The binder covered a mixed surface on an acyl carrier protein from an unclassified Corynebacterium, where short helices and their connecting loops placed aromatic and aliphatic side chains among aspartates, arginines and small polar groups.

Target sequence: DIRCPPHGGQVLDRKSLEGKTFEQPQTRERSRNHRDSGIITILQELLGPKEISIDDDFFTIGADSLTAVRLTNSIRREMSVEISIRDVFNHPTVRELSDLIADIVGSDVEEGEI

Starting binder, a helical miniprotein of 88 residues: EESLEFLLEELGRLEREARRIVVAVRNEGAEASESAAIRLRRLRRRILRLLRRLARRVRRHNGDSAGEVIEILRAATEQMRYYERALD

Predicted structure:
């Protein structure tokens, strides 16, 4: 009964630890959205199946220059976004790179639907 | 004499070794840095020499198959700047 009886609801099952509403602290930063998940999936394909936090620095968890090239190319292809290898080195976490991509897509104003 | 694939594998191996040293220096702080800095400088020289060999090889095969290798050379150059910060 460490944290999760499935009924009874909000006893102390999921995140009632501090008895807080919906806003849990982000103590373990996992994927926040589709872009985060996509980048994590690409990284896992390149580096092997491992748990990746969106705040993990790529080059600390195993990336090298070959990895950076392949990550860049996969993002360009899969997310239809023009980023550079320098962008990856300047934004070396999933959070930072995902946010850069969101800014690029958002700057295309009114583009979301085609 | 060496194939392009062999050179790229050697580059990856040297980069992984350098990364281990950089991570150890950052985790240990400045106290572990003197011996690590010497080892990083030796690895940096070996990597630079290898990058020159790769660049010459790509220039001789300057065709479409060279594109990924050119990007790898650029990425490795950026990583050399990262290693230089660790030496400073």
């Amino acid at each position: 009964d460490i944290r999760c009886p499935p009924h009874g609801g909000q006893v102390l099952d999921r995140k009632s630890l501090e008895g807080k509403t919906f806003e849990q602290p982000q103590t373990r930063e996992r994927s926040r959205n589709h872009r985060d998940s996509g980048i994590i999936t690409i990284l896992q394909e390149l580096l092997g199946p491992k748990e990746i936090s969106i705040d993990d620095d790529f080059f600390t968890i195993g990336a090298d220059s070959l990895t950076a090239v392949r990550l860049t190319n996969s993002i360009r292809r899969e997310m239809s976004v023009e980023i550079s290898i320098r962008d990856v080195f300047n934004h070396p976490t999933v959070r930072e790179l995902s946010d850069l991509i969101a800014d690029i897509v958002g700057s295309d104003v009114e583009e979301g639907e085609i | 004499e060496e194939s392009l694939e062999f050179l790229l594998e050697e580059l990856g191996r040297l980069e992984r070794e350098a990364r281990r040293i950089v991570v150890a220096v950052r985790n240990e702080g400045a106290e572990a840095s003197e011996s690590a800095a010497i080892r990083l400088r030796r690895l940096r020289r070996r990597i630079l020499r290898l990058l020159r060999r790769l660049a010459r090889r790509v220039r001789r095969h300057n065709g479409d198959s060279a594109g990924e290798v050119i990007e790898i050379l650029r990425a490795a150059t950026e990583q050399m700047r990262y290693y230089e910060r660790a030496l400073d």

All structures and binding effects described here were predicted by computation, not measured. The starting design, which could not be placed on the target with confidence, served as the first lead.

## Trial 1: E68P

E68P, in the binder's third helix, left predicted binding essentially unchanged. It traded a carboxylate for a ring that constrains the backbone, but neither version had a reliable pose, and the starting design remained the current lead.

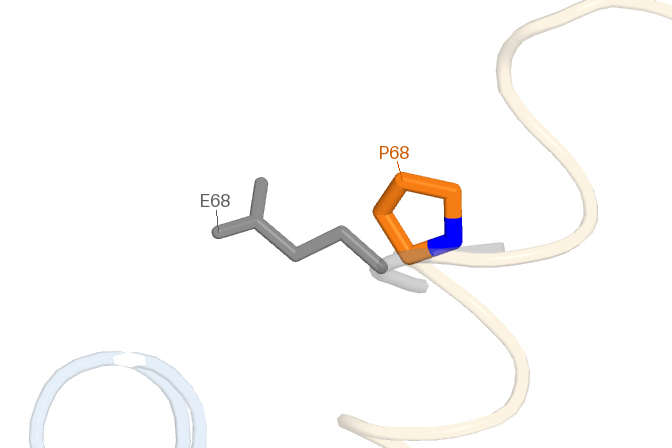
Binder change E68P, with no target residue near enough to draw; close-ups show old side chains in gray, new ones in orange and target residues in blue. Dashes in these pictures mark polar contacts in a single prediction; the description keeps to bonds found in a majority of the models.

## Trial 2: A75L

With A75L, also in helix 3, the design ranked lower. The larger hydrophobic side chain produced no dependable binding mode, so there were no contacts to explain the loss.

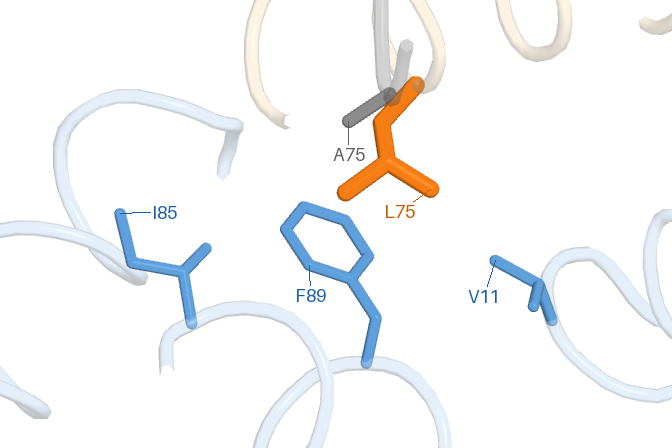
A75L with target residues V11, I85 and F89.

## Trial 3: A75R

A75R reduced predicted binding. Arginine brought length and positive charge, and the placement stayed uncertain. Like leucine, it was dropped in favor of alanine.

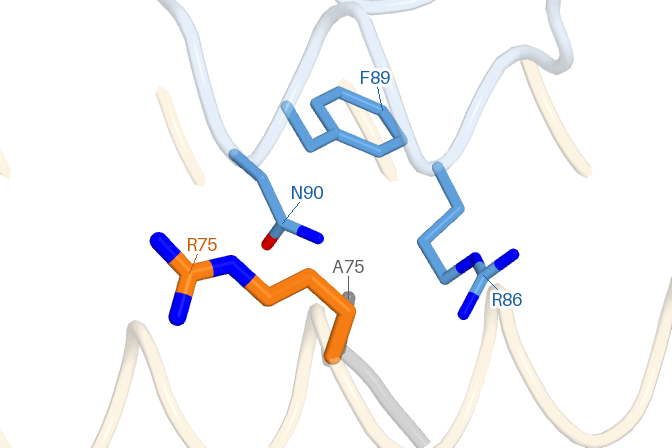
A75R with target residues R86, F89 and N90.

## Trial 4: V23H

The V23H variant was expected to be a weaker binder. A polar ring replaced a small hydrophobic group in helix 1, with no trustworthy interface to show why that mattered.

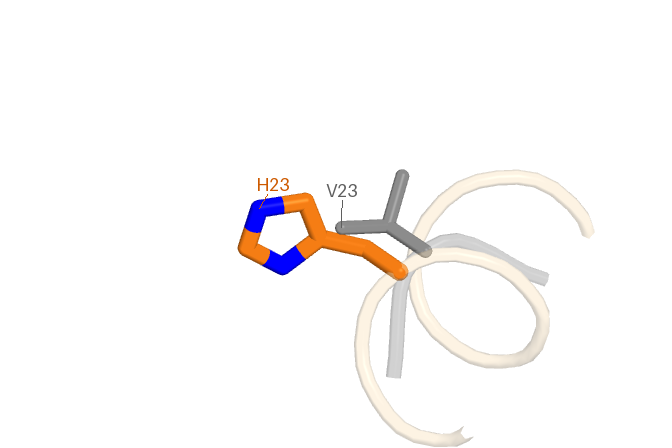
V23H, with no target residue within drawing range.

## Trial 5: L11Q and E78V

Together, L11Q and E78V ranked below the current lead. Helix 1 lost a hydrophobic side chain and helix 3 lost a charge. The pose remained unresolved, and neither change could be blamed individually.

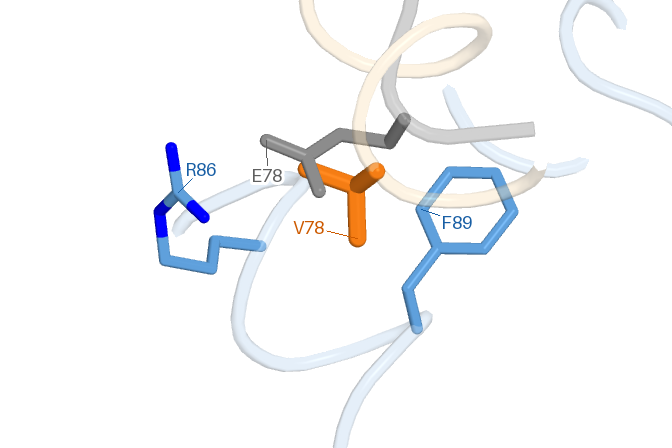
E78V with target residues R86 and F89.

## Trial 6: I72Y

Predicted binding fell with I72Y. This put a bulky phenol in place of a branched aliphatic group in helix 3, without settling the binder on the target.

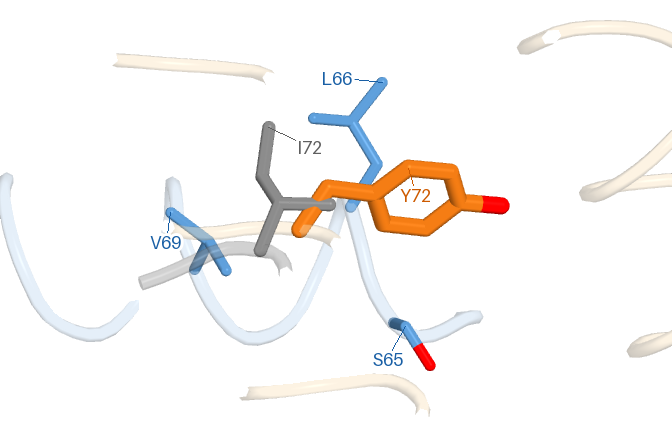
I72Y with target residues S65, L66 and V69.

## Trial 7: I72P

I72P also ranked lower. Proline lacks the amide hydrogen that a helix uses for hydrogen bonding, but no reliable contacts were available to interpret the result. Isoleucine stayed.

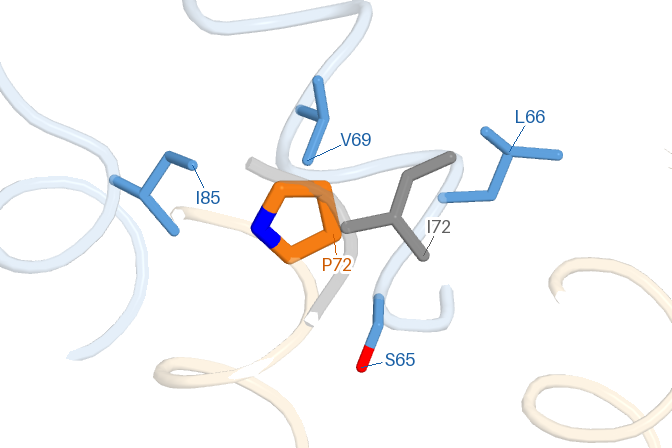
I72P with target residues S65, L66, V69 and I85.

## Trial 8: L11F

L11F gave an expected weaker binder. The helix 1 position remained hydrophobic while becoming aromatic, and the binding mode was still undefined.

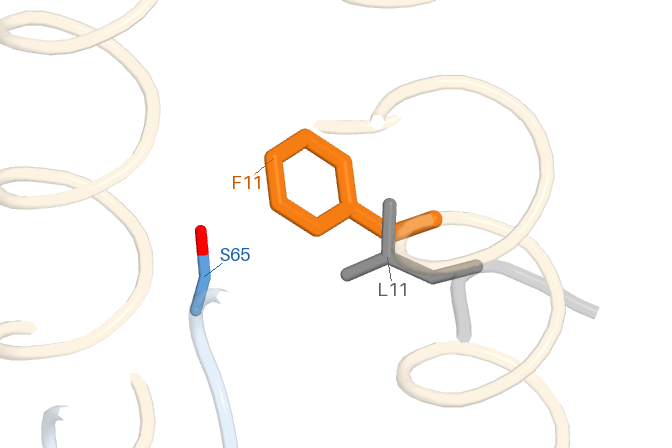
L11F with target residue S65.

## Trial 9: E15L

For E15L, predicted binding was reduced. Leucine removed a charge and a hydrogen-bond acceptor from helix 1, though the uncertain pose left the cause open. The starting design was still the current lead.

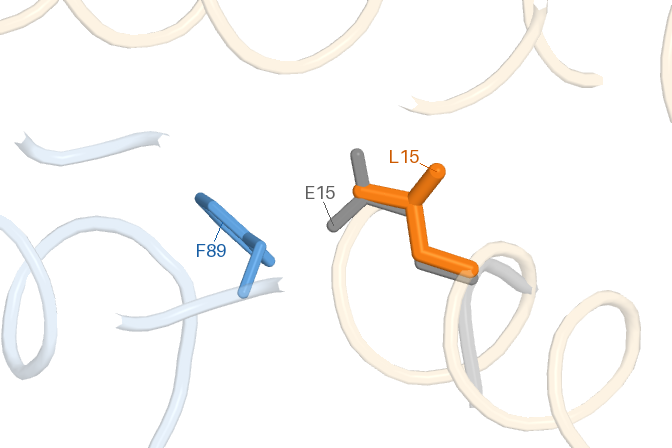
E15L with target residue F89.

## Trial 10: G12R

G12R improved predicted binding greatly, and a confident pose emerged. Where helix 1 had offered no side chain, R12 formed a salt bridge with target D64 and lay against target L66. Arginine plausibly suited this spot because its charged tip could meet the acid while its hydrocarbon stem covered the leucine. Replacing glycine may also have steadied the helix. This design became the current lead.

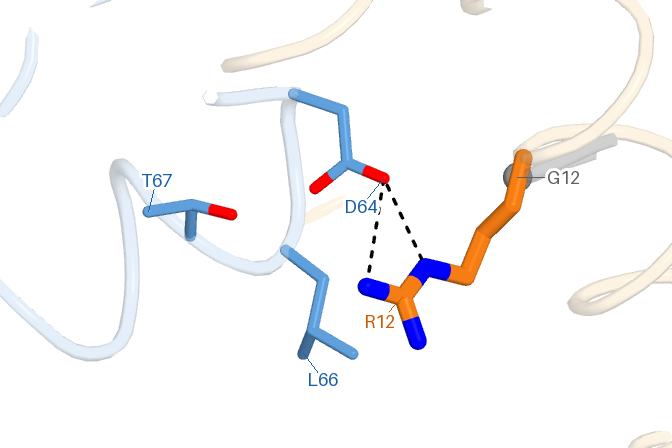
G12R with target residues D64, L66 and T67.

## Trial 11: E15Q and A75Y

The combination of E15Q and A75Y ranked far lower, and the confident pose was lost. In the current lead, binder E15 hydrogen-bonded to both the side chain and backbone of target S65, despite lying near the like-charged D64. Binder A75 nestled against target S65 and I85.

Glutamine may have weakened those hydrogen bonds, or tyrosine may have crowded a tight space. Crowding would fit the earlier losses with leucine and arginine at 75, but this pair could not separate the explanations. Both changes were discarded.

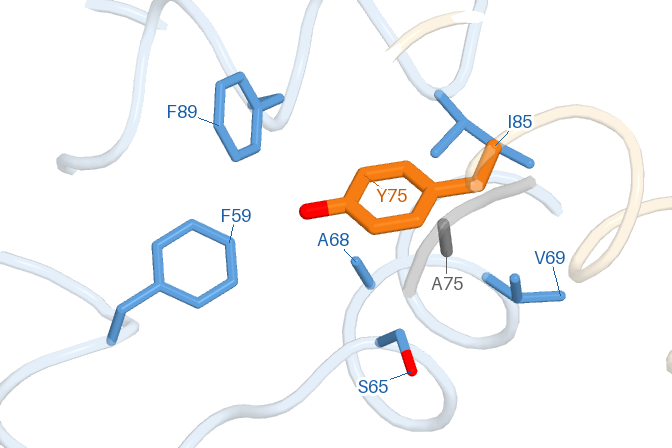
A75Y with target residues F59, S65, A68, V69, I85 and F89.

## Trial 12: E78L and Y82H

With E78L and Y82H, both in helix 3, the modelled interface improved. Binder E78 had formed a salt bridge with target R86 and rested against R86 and F89. Leucine gave up the bridge, kept that packing and also reached target I85. Binder H82 retained the tyrosine's hydrogen bond to target D57 and its contacts with F59, F89 and P92, while no longer packing against D57.

Nearby, binder A75 shifted from target I85 to F89, binder Q79 gained contact with target F59, and binder E71 lost a hydrogen bond to target N73. A closer hydrophobic fit may have outweighed the lost polar interactions, although neither change was tested alone. Both entered the current lead.

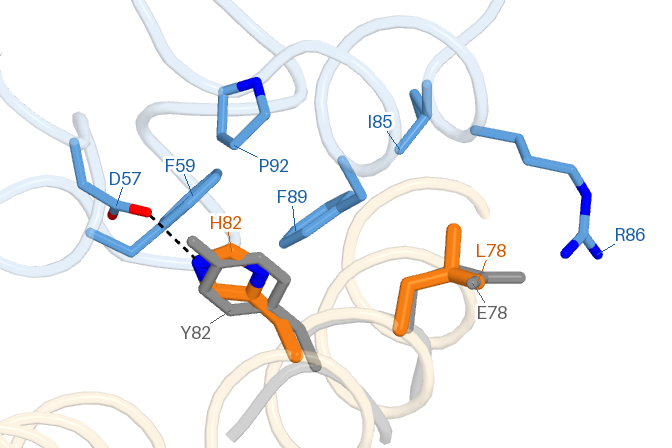
Y82H and E78L with target residues D57, F59, I85, R86, F89 and P92.

## Trial 13: E15R and E71Q

E15R with E71Q sharply reduced predicted binding and left no dependable pose. Binder E71 had lain against target V69 and I85. Arginine at 15 might have complemented target D64, but it could not accept hydrogen bonds from S65 as glutamate could. Every design replacing E15 had ranked lower, suggesting that the carboxylate mattered, though E71Q may have contributed here. The current lead was retained.

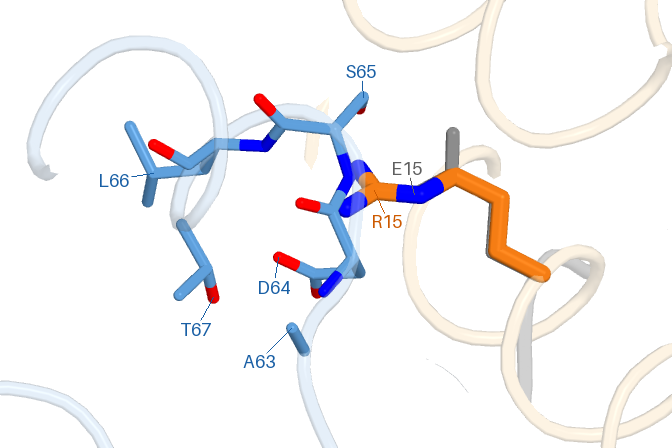
E15R, laid onto the earlier design's pose, with target residues A63, D64, S65, L66 and T67.

## Trial 14: E71D

Predicted binding was about the same with E71D. The shorter acid still touched target V69 and I85, suggesting that glutamate's extra length was dispensable. The current lead kept E71.

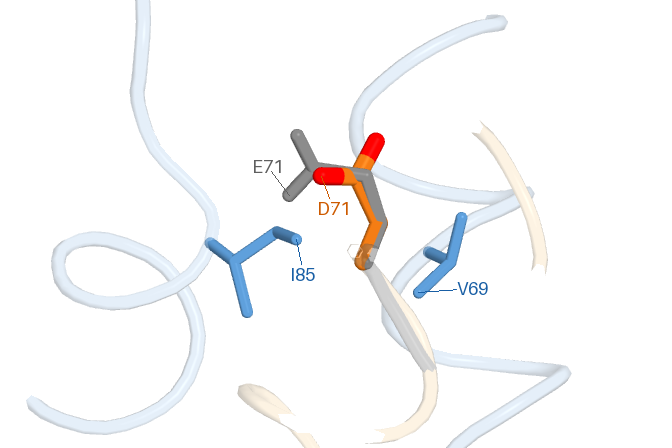
E71D with target residues V69 and I85.

## Trial 15: Q79L

The Q79L design was expected to be a stronger binder. In helix 3, glutamine had hydrogen-bonded to the backbone of target A63 and S65 while contacting F59, D64 and F89. Leucine lost the hydrogen bonds and preserved the packing. Beside these phenylalanines, a nonpolar side chain was probably worth more than an amide that had to shed water to bind. Q79L joined the current lead.

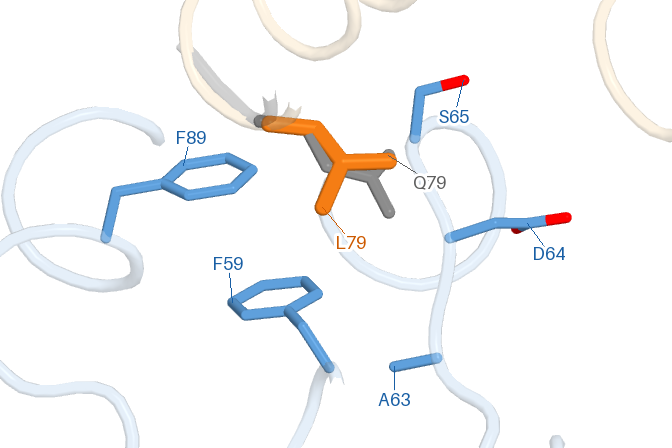
Q79L with target residues F59, A63, D64, S65 and F89.

## Trial 16: R26L and A86L

R26L with A86L made no appreciable difference to predicted binding. In helix 1, binder R26 had hydrogen-bonded to target T60, which leucine only grazed. In helix 3, binder A86 had lacked a consistent contact, and its replacement just brushed target D57 and T60. These positions may have been too peripheral to matter, or their effects may have cancelled. Neither change was kept.

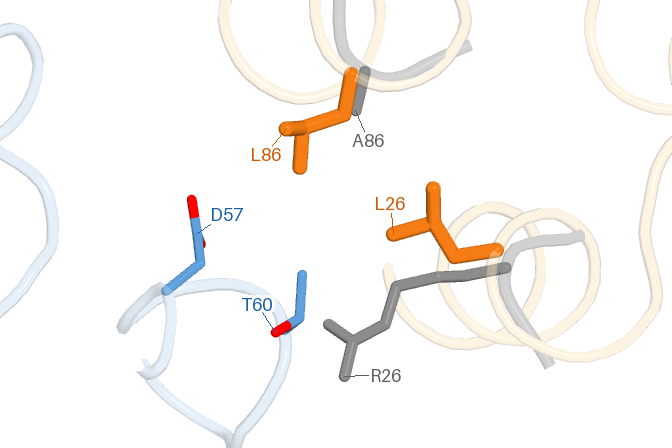
R26L and A86L with target residues D57 and T60.

## What the target favored

The best design came from trial 15 and carried G12R, E78L, Q79L and Y82H. It ranked far above the start and had a confident predicted interface.

Final binder: EESLEFLLEELRRLEREARRIVVAVRNEGAEASESAAIRLRRLRRRILRLLRRLARRVRRHNGDSAGEVIEILRAATLLMRHYERALD

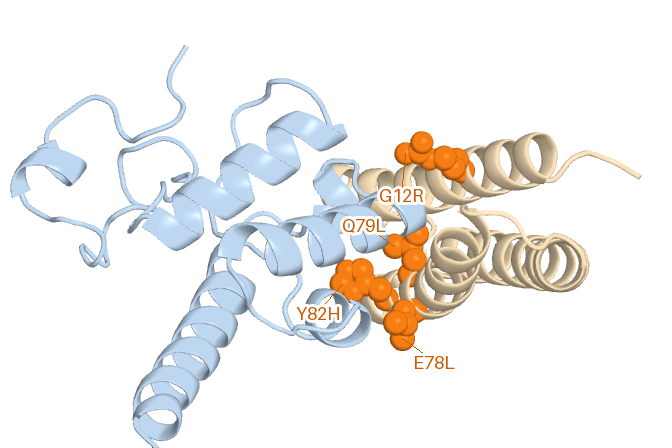
The final complex, with the target in pale blue, the binder in pale orange and side chains differing from the start as orange spheres.

On helix 1, the predictions favored arginine at binder position 12, facing target D64 and L66, and retention of glutamate at 15 for hydrogen bonding to target S65. Binder R19 and R26 extended this edge toward target T60.

On helix 3, they favored a mostly nonpolar face: I72 against target L66 and V69, a small A75 against S65 and F89, and leucines at 78 and 79 over the patch formed by F59, I85 and F89. Polar rings bordered it, with binder H82 hydrogen-bonding to target D57 and binder Y83 to the backbone of F59, although support for L78 and H82 came only as a pair. Binder E68 formed a salt bridge with target R70, and either acid served at 71.

The predictions argued against enlarging A75, putting tyrosine or proline at 72, or replacing E15 merely because it lay near another acid, though that evidence came from uncertain poses or paired changes. Beside the target's phenylalanines, they favored hydrophobic packing even at the cost of hydrogen bonds.